# Shaping a minibinder against a single-stranded DNA binding protein

Target, a single-stranded DNA binding protein: MPDVPIGFTGTRKGLTPQQQDWLRATVAFGGDFHHGACVGADEMLHFYAKEAGCAIIVHPPINARLRMSYDPYATWMPAKDYLARDRDIVDSSKMLIACPDGPERAQSGTWYTVRYAIKSGVPVTICYPNGSVDHA

Starting minibinder, 81 residues: GLMELFKELLEFAYRNGIISEDVKDHFLWMGEVFAEKSLEERVKRAFVFLARLLAEKNPEYREELLEFARRIEEAPLESER

Predicted structure:
């Protein structure tokens, strides 16, 4: 059965322990999770969502130098360029959760996705590396 | 009731500096979003998970946080009343 569609975006550097704790606790509520197939934060979200028995929809990039390995548990969408893929994640979701590697910056896929969600009226929750949380 | 227990857990964690106000508000919101009748059991399990995680990460509050986990786990669903 369909659940709440939740988009995810995050750093390719992996998550701090505080971000991991927050994400695990958040995923425990359920949802249908959409992510971008990158190593790092997307892999961790994927693992936690799978562990919780949630449906996962993966939106891979065409040129995936740092792409996570294929997992047949999830639904895999056709590959797209990075920004189009990021927009699809948001456009498929009723909320976005984000784990960036630091404060907002212009040349960041994570922050592009966050800015697009805000522009689109999709609620955003951001968990920073130190575990602090913003709502946008 | 069960919703009151969730709020007690989150308020305890906030008052003792375990979580910030924004983290408290986040989990209250998650509880509200997922608290449909068909999802009550999952929300209950999510708060049990949260209480146990906080206990693991905050040893000085371990007994109190595990007591919250037990109370939440044992409480009946609102739909069963």
């Amino acid at each position: 059965m369909p659940d709440v569609p939740i988009g995810f975006t995050g750093t390719r550097k992996g998550l701090t322990p505080q971000q991991q704790d927050w994400l695990r606790a958040t995923v425990a509520f359920g949802g249908d999770f959409h992510h971008g197939a990158c190593v790092g934060a997307d892999e961790m979200l994927h693992f936690y969502a799978k562990e919780a028995g949630c449906a996962i929809i993966v939106h891979p990039p065409i040129n995936a130098r740092l792409r996570m390995s294929y997992d047949p548990y999830a639904t895999w969408m056709p590959a797209k360029d990075y920004l189009a893929r990021d927009r699809d994640i948001v456009d498929s979701s009723k909320m976005l959760i984000a784990c960036p590697d630091g404060p907002e910056r212009a040349q960041s896929g994570t922050w592009y996705t966050v800015r697009y969600a805000i522009k689109s009226g999709v609620p955003v929750t951001i968990c920073y590396p130190n575990g602090s949380v913003d709502h946008a | 009731g069960l919703m009151e227990l969730f709020k007690e857990l989150l308020e305890f964690a906030y008052r003792n500096g375990i979580i910030s106000e924004d983290v408290k508000d986040h989990f209250l919101w998650m509880g509200e979003v997922f608290a449909e009748k068909s999802l009550e059991e999952r929300v209950k399990r999510a708060f049990v998970f949260l209480a146990r995680l906080l206990a693991e990460k905050n040893p000085e509050y371990r007994e109190e946080l595990l007591e919250f986990a037990r109370r939440i786990e044992e409480a009946p669903l609102e739909s069963e009343r």

The site includes a target helix bearing Asp21, Trp22, Ala25, Thr26 and Phe29, strand residues such as Ile6, Met95 and Val133, and loop residues Asp3 and Val4. The binder covers it with its second and third helices.

All structures and outcomes here come from computation, not measurement. A script chooses each round's swaps and applies them to the baseline, the best design so far. Residues below belong to the binder unless marked as the target's.

## Round 1

Q: How do Phe34 to Ala and Ala46 to Ile affect affinity?

A: Predicted affinity falls sharply, and no reliable pose emerges. Phe34 covers target Val4, Ile6 and Phe29 through Gly31, a patch alanine probably cannot span. Isoleucine may also crowd target Ala28 and Phe29. The starting design remains the baseline.

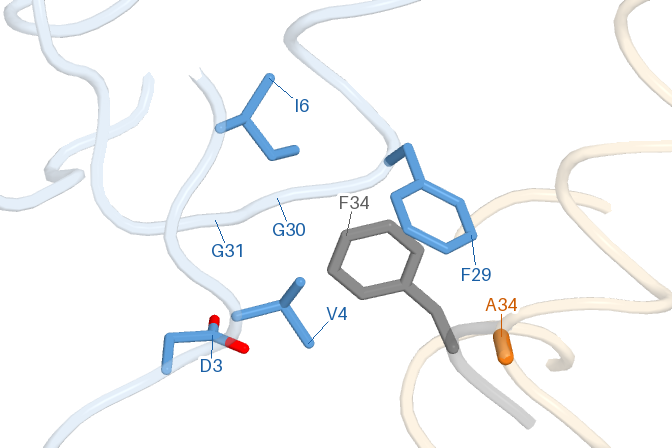
Phe34 to Ala near target Val4, Ile6 and Phe29, with the old side chain gray, the new one orange and target residues blue. The close-ups each come from a single predicted structure, whose polar contacts are dashed; the description keeps to bonds found in a majority of the models.

## Round 2

Q: Could Met30 to Ile and Ala46 to Gly weaken the interaction?

A: Unlikely; it is predicted to stay similar. Ile30 keeps methionine's contact with target Phe29 but loses target Thr26, while Gly46 only grazes target Ala28 and Phe29. The pair seems tolerated but is not kept.

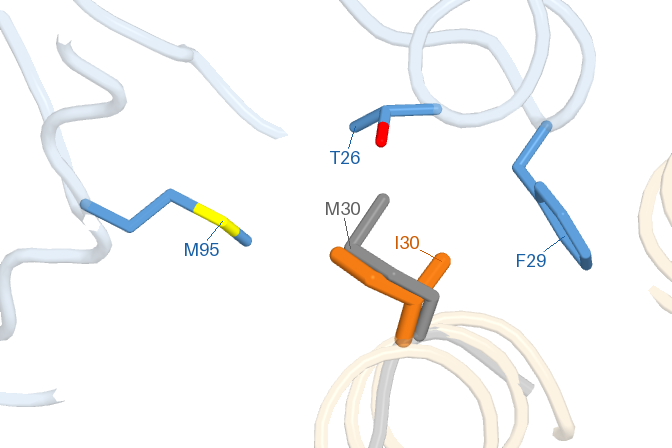
Met30 to Ile near target Thr26, Phe29 and Met95.

## Round 3

Q: Would Phe34 to Lys and Phe49 to Asp help or hurt the interaction?

A: Hurt, by prediction, so both are dropped. Lys34 gains a salt bridge to target Asp3 but leaves target Val4 and Ile6. Asp49 gives up the ring's packing against target Arg24, Ala25 and Ala28. The new polar contacts apparently cannot repay the lost nonpolar cover.

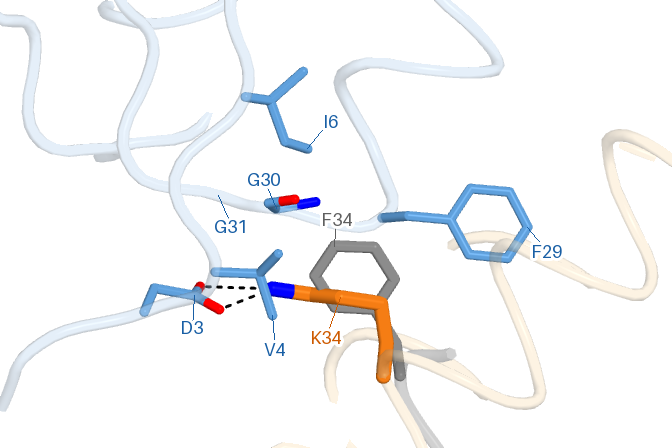
Phe34 to Lys near target Asp3, Val4 and Ile6.

## Round 4

Q: What do Met30 to Lys and Lys57 to Arg do to affinity?

A: Computed affinity drops steeply, and the baseline stands. Arg57 preserves the salt bridge to target Asp21. Lys30 loses target Thr26 and lies against target Phe29, where a charge in oily surroundings is plausibly costly.

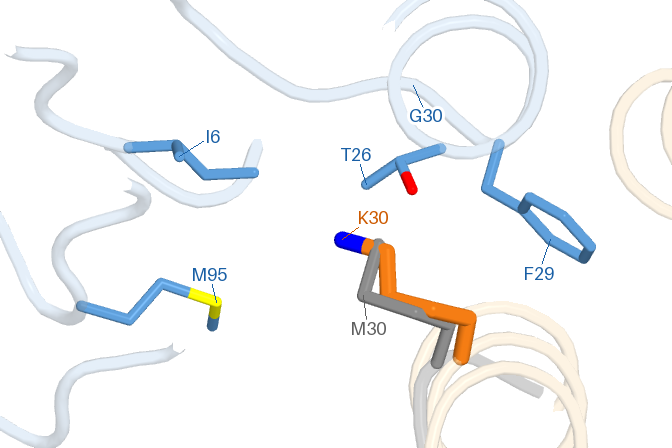
Met30 to Lys near target Thr26 and Phe29.

## Round 5

Q: Could Phe27 to Ser and Phe49 to Pro weaken the interaction?

A: Yes, severe weakening is predicted, with no dependable pose. Serine probably cannot replace a ring resting on target Trp22, Ala25 and Phe29. Proline removes another packing ring and may distort the binder's third helix. Neither is kept.

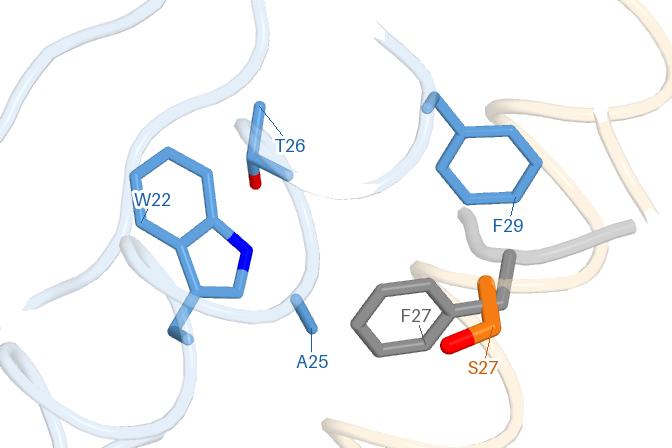
Phe27 to Ser near target Trp22, Ala25 and Phe29.

## Round 6

Q: Would Phe27 to Leu and Trp29 to Asp help or hurt?

A: Hurt badly, in the model. Leu27 loses target Trp22 and only brushes target Ala25 and Phe29. Asp29 forfeits tryptophan's contacts with target Met95 and Pro123. Both losses of nonpolar surface may matter, and the baseline stays.

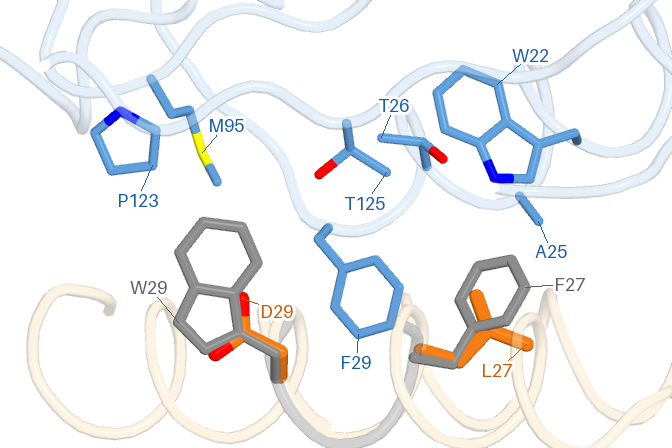
Phe27 to Leu and Trp29 to Asp near target Trp22, Phe29 and Met95.

## Round 7

Q: How do Glu41 to Arg and Val43 to Ala affect affinity?

A: Predicted affinity rises greatly, making this the new baseline. Both sit in the binder's third helix: position 41 has no lasting target contact either way, and position 43 loses a faint one with target Phe29. That target ring gains Phe6 as a packing partner and loses Arg42. A smaller residue 43 might make room for Phe6, but the contacts do not clearly explain so large a gain.

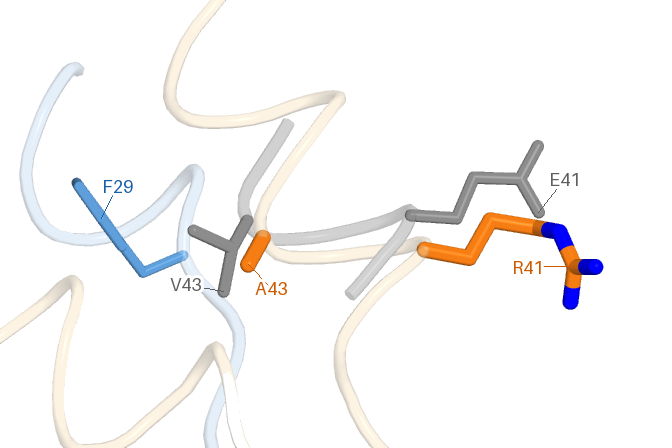
Val43 to Ala and Glu41 to Arg, shown with target Phe29.

## Round 8

Q: Could Phe27 to Thr and Phe34 to Ser weaken the interaction?

A: Yes, predicted binding is far weaker, and the binder's placement becomes uncertain. Two rings that meet target Phe29 give way to small polar groups, probably stripping much of the hydrophobic interface. Both swaps are discarded.

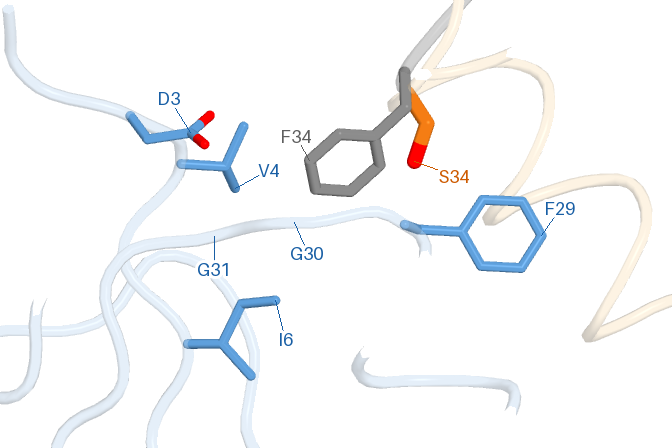
Phe34 to Ser, overlaid on the earlier design's pose, near target Val4, Ile6 and Phe29.

## Round 9

Q: Would Gly31 to Phe and Lys57 to Tyr help or hurt?

A: Hurt greatly, by prediction, leaving no trustworthy pose. Gly31 lies just within reach of target Phe29, so a ring there may not fit. Tyrosine also lacks the charge that pairs Lys57 with target Asp21. The baseline holds.

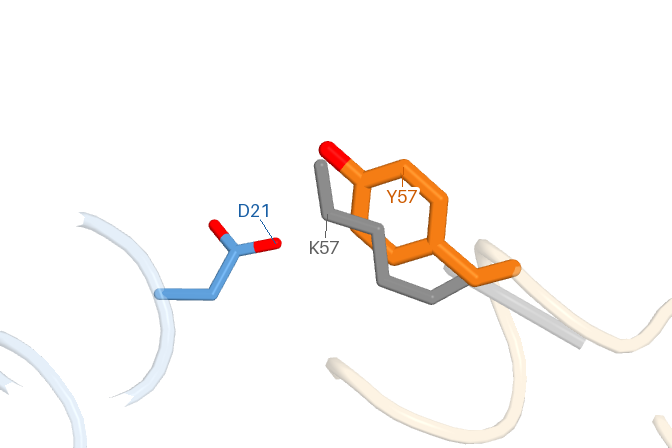
Lys57 to Tyr near target Asp21.

## Round 10

Q: What do Val23 to Leu and Lys57 to Asn do to affinity?

A: Modelled affinity decreases, so neither is kept. Leu23 still rests on target Val133, while Asn57 trades the salt bridge to target Asp21 for a hydrogen bond. Losing the charge pair is a plausible cause, though leucine's bulk could contribute.

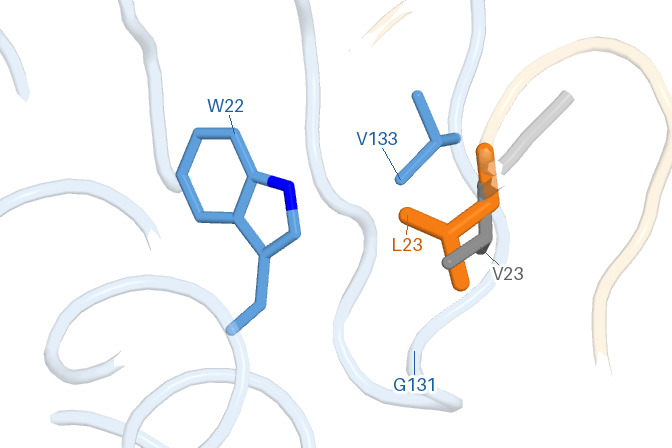
Val23 to Leu near target Trp22 and Val133.

## Round 11

Q: Could Phe27 to Ile and Ala46 to Met weaken the interaction?

A: Yes, a large loss is predicted, without a settled pose. Isoleucine is nonpolar but lacks the flat ring that meets target Trp22 and Phe29. Methionine may overfill alanine's spot beside target Ala28. Both are dropped.

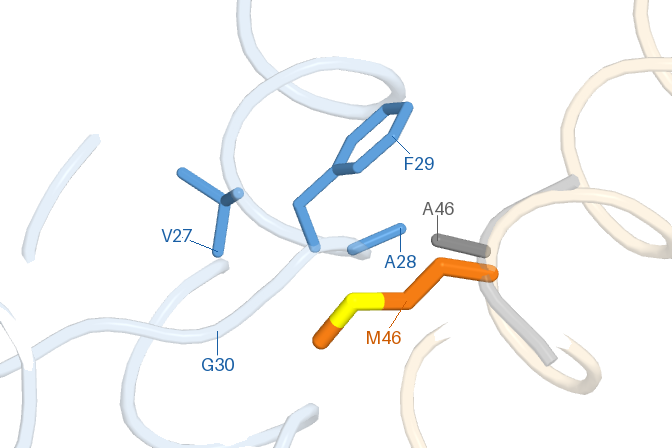
Ala46 to Met, overlaid on the earlier design's pose, near target Ala28 and Phe29.

## Round 12

Q: Would Phe6 to Asn and His26 to Asn help or hurt?

A: Hurt severely, in the model. Asn6, in the binder's first helix, lets go of target Phe29. Asn26 keeps a hydrogen bond to target Trp22 and reaches target Val133, but loses the bond to target Thr26 and histidine's ring packing. Either swap could be responsible, and neither stays.

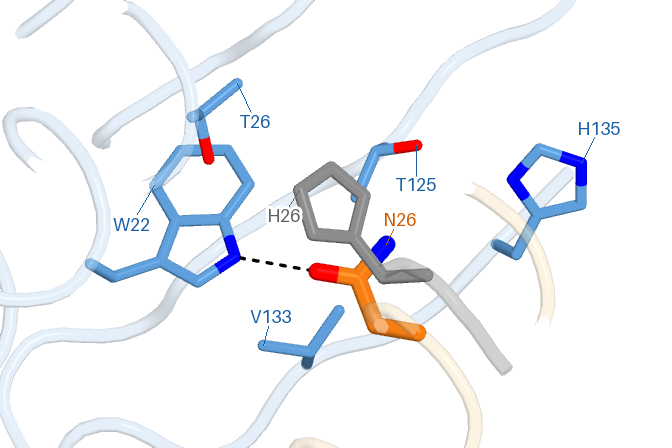
His26 to Asn near target Trp22, Thr26 and Thr125.

## Round 13

Q: How do Met30 to Ser and Phe47 to Leu affect affinity?

A: Computed affinity plunges, and no reliable complex is found. Both original residues touch target Phe29, and Met30 also reaches target Thr26 and Met95 in this baseline. Serine may leave a gap, though leucine's share is unknown. The baseline is unchanged.

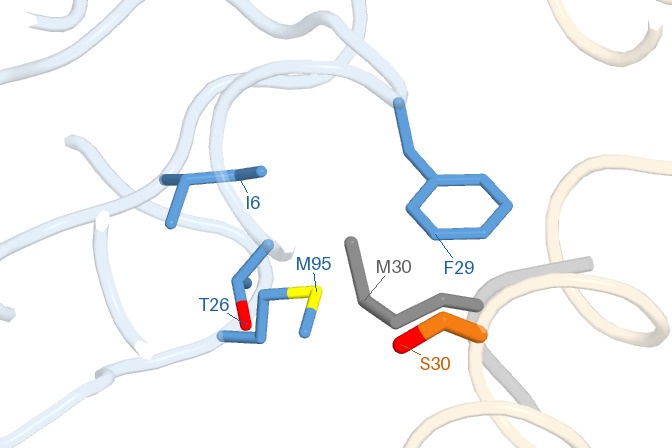
Met30 to Ser near target Thr26, Phe29 and Met95.

## Round 14

Q: Could Gly1 to Ser and Leu39 to Lys weaken the interaction?

A: Unlikely; they are predicted to strengthen it, and both enter the baseline. Position 1 makes no steady target contact before or after. Leu39, in a loop, makes none either, but Lys39 forms a salt bridge with target Asp3. That pairing may explain the gain, although it is not tested alone.

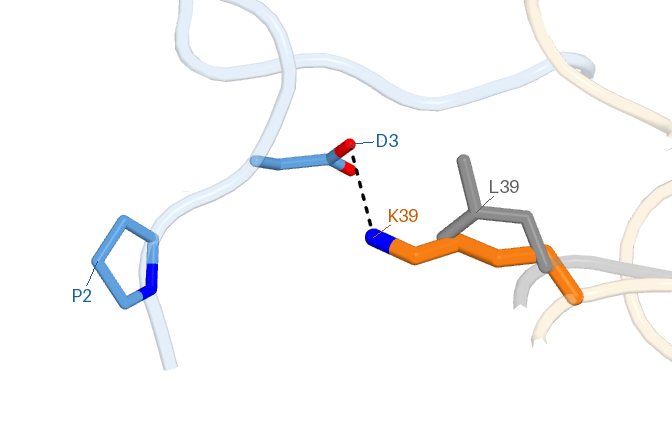
Leu39 to Lys near target Pro2 and Asp3.

## Round 15

Q: Would Gly31 to Ala and Phe47 to Met help or hurt?

A: Help, by prediction, and both are carried forward. Ala31 still only skims target Phe29, while Met47 packs against it as Phe47 does. Alanine may steady the helix and flexible methionine may fit more easily, but these similar contacts leave the cause open.

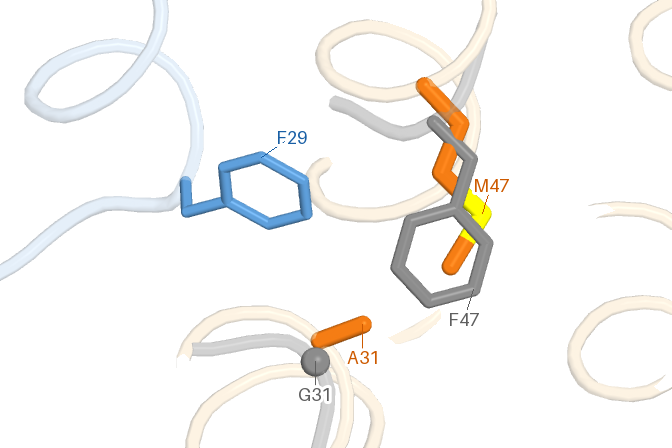
Phe47 to Met and Gly31 to Ala near target Phe29.

## Round 16

Q: What do His26 to Phe and Phe27 to Asp do to affinity?

A: Predicted affinity falls a long way, so the baseline stands. Phe26 retains histidine's packing but cannot hydrogen-bond to target Trp22 and Thr26. Asp27 loses target Trp22 and Ala25 and scarcely reaches target Phe29; its charge probably suits this nonpolar patch poorly.

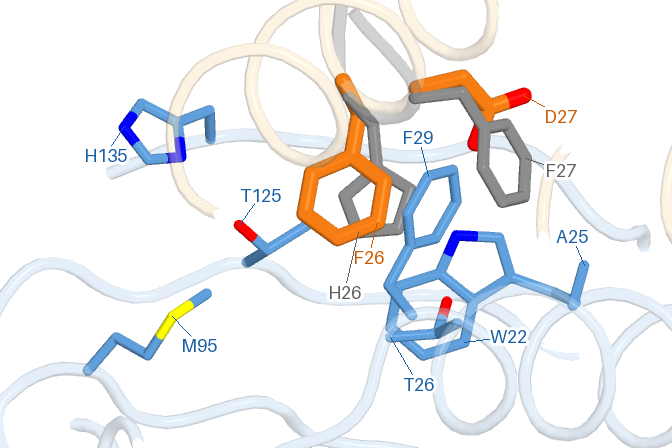
His26 to Phe and Phe27 to Asp near target Trp22, Thr26 and Phe29.

## Round 17

Q: Could Phe34 to Leu and Lys57 to Arg weaken the interaction?

A: Unlikely; modelled binding stays similar, and neither is adopted. Leu34 loses target Ile6 and Gly31 but still covers target Val4, Phe29 and Gly30. Arg57 keeps the bridge to target Asp21, and its tolerance here suggests Lys30 is the main problem in round 4.

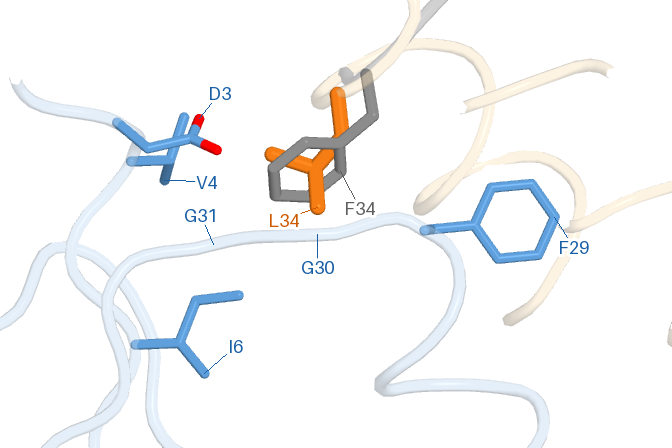
Phe34 to Leu near target Val4, Ile6 and Phe29.

## The resulting design

The best design comes from round 15: SLMELFKELLEFAYRNGIISEDVKDHFLWMAEVFAEKSKERRAKRAMVFLARLLAEKNPEYREELLEFARRIEEAPLESER

It carries Gly1 to Ser, Gly31 to Ala, Leu39 to Lys, Glu41 to Arg, Val43 to Ala and Phe47 to Met. Its interface is confidently modelled, and its predicted binding is far better than the starting design's.

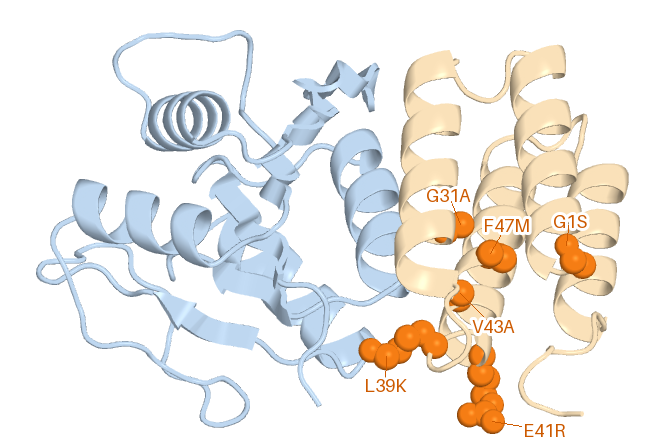
The final complex, with the target pale blue, the binder pale orange and side chains that differ from the start as orange spheres.

## What this target wants

The predictions favor a nonpolar enclosure around target Phe29, built from Phe6, Phe27, Met30, Phe34, Ala46 and Met47. Because swaps come in pairs, preferences at single positions are inferences. Position 27 appears to need its ring, since every variant replacing it fares far worse. Others look more forgiving: Met or Ile at 30, Phe or Leu at 34, and Met or Phe at 47. Small residues are favored at 31, 43 and 46.

Around that core, the favored designs keep His26 hydrogen-bonded to target Trp22 and Thr26, Trp29 against target Met95, and Phe49 against target Arg24 and Ala25. Positive side chains meet the acidic edges: Lys39 and Arg42 at target Asp3, and Lys or Arg at position 57 beside target Asp21.

The predictions argue against charged or small polar residues in the nonpolar core, bulk at 31 or 46, and giving up the hydrogen bonds at 26 or the charge at 57.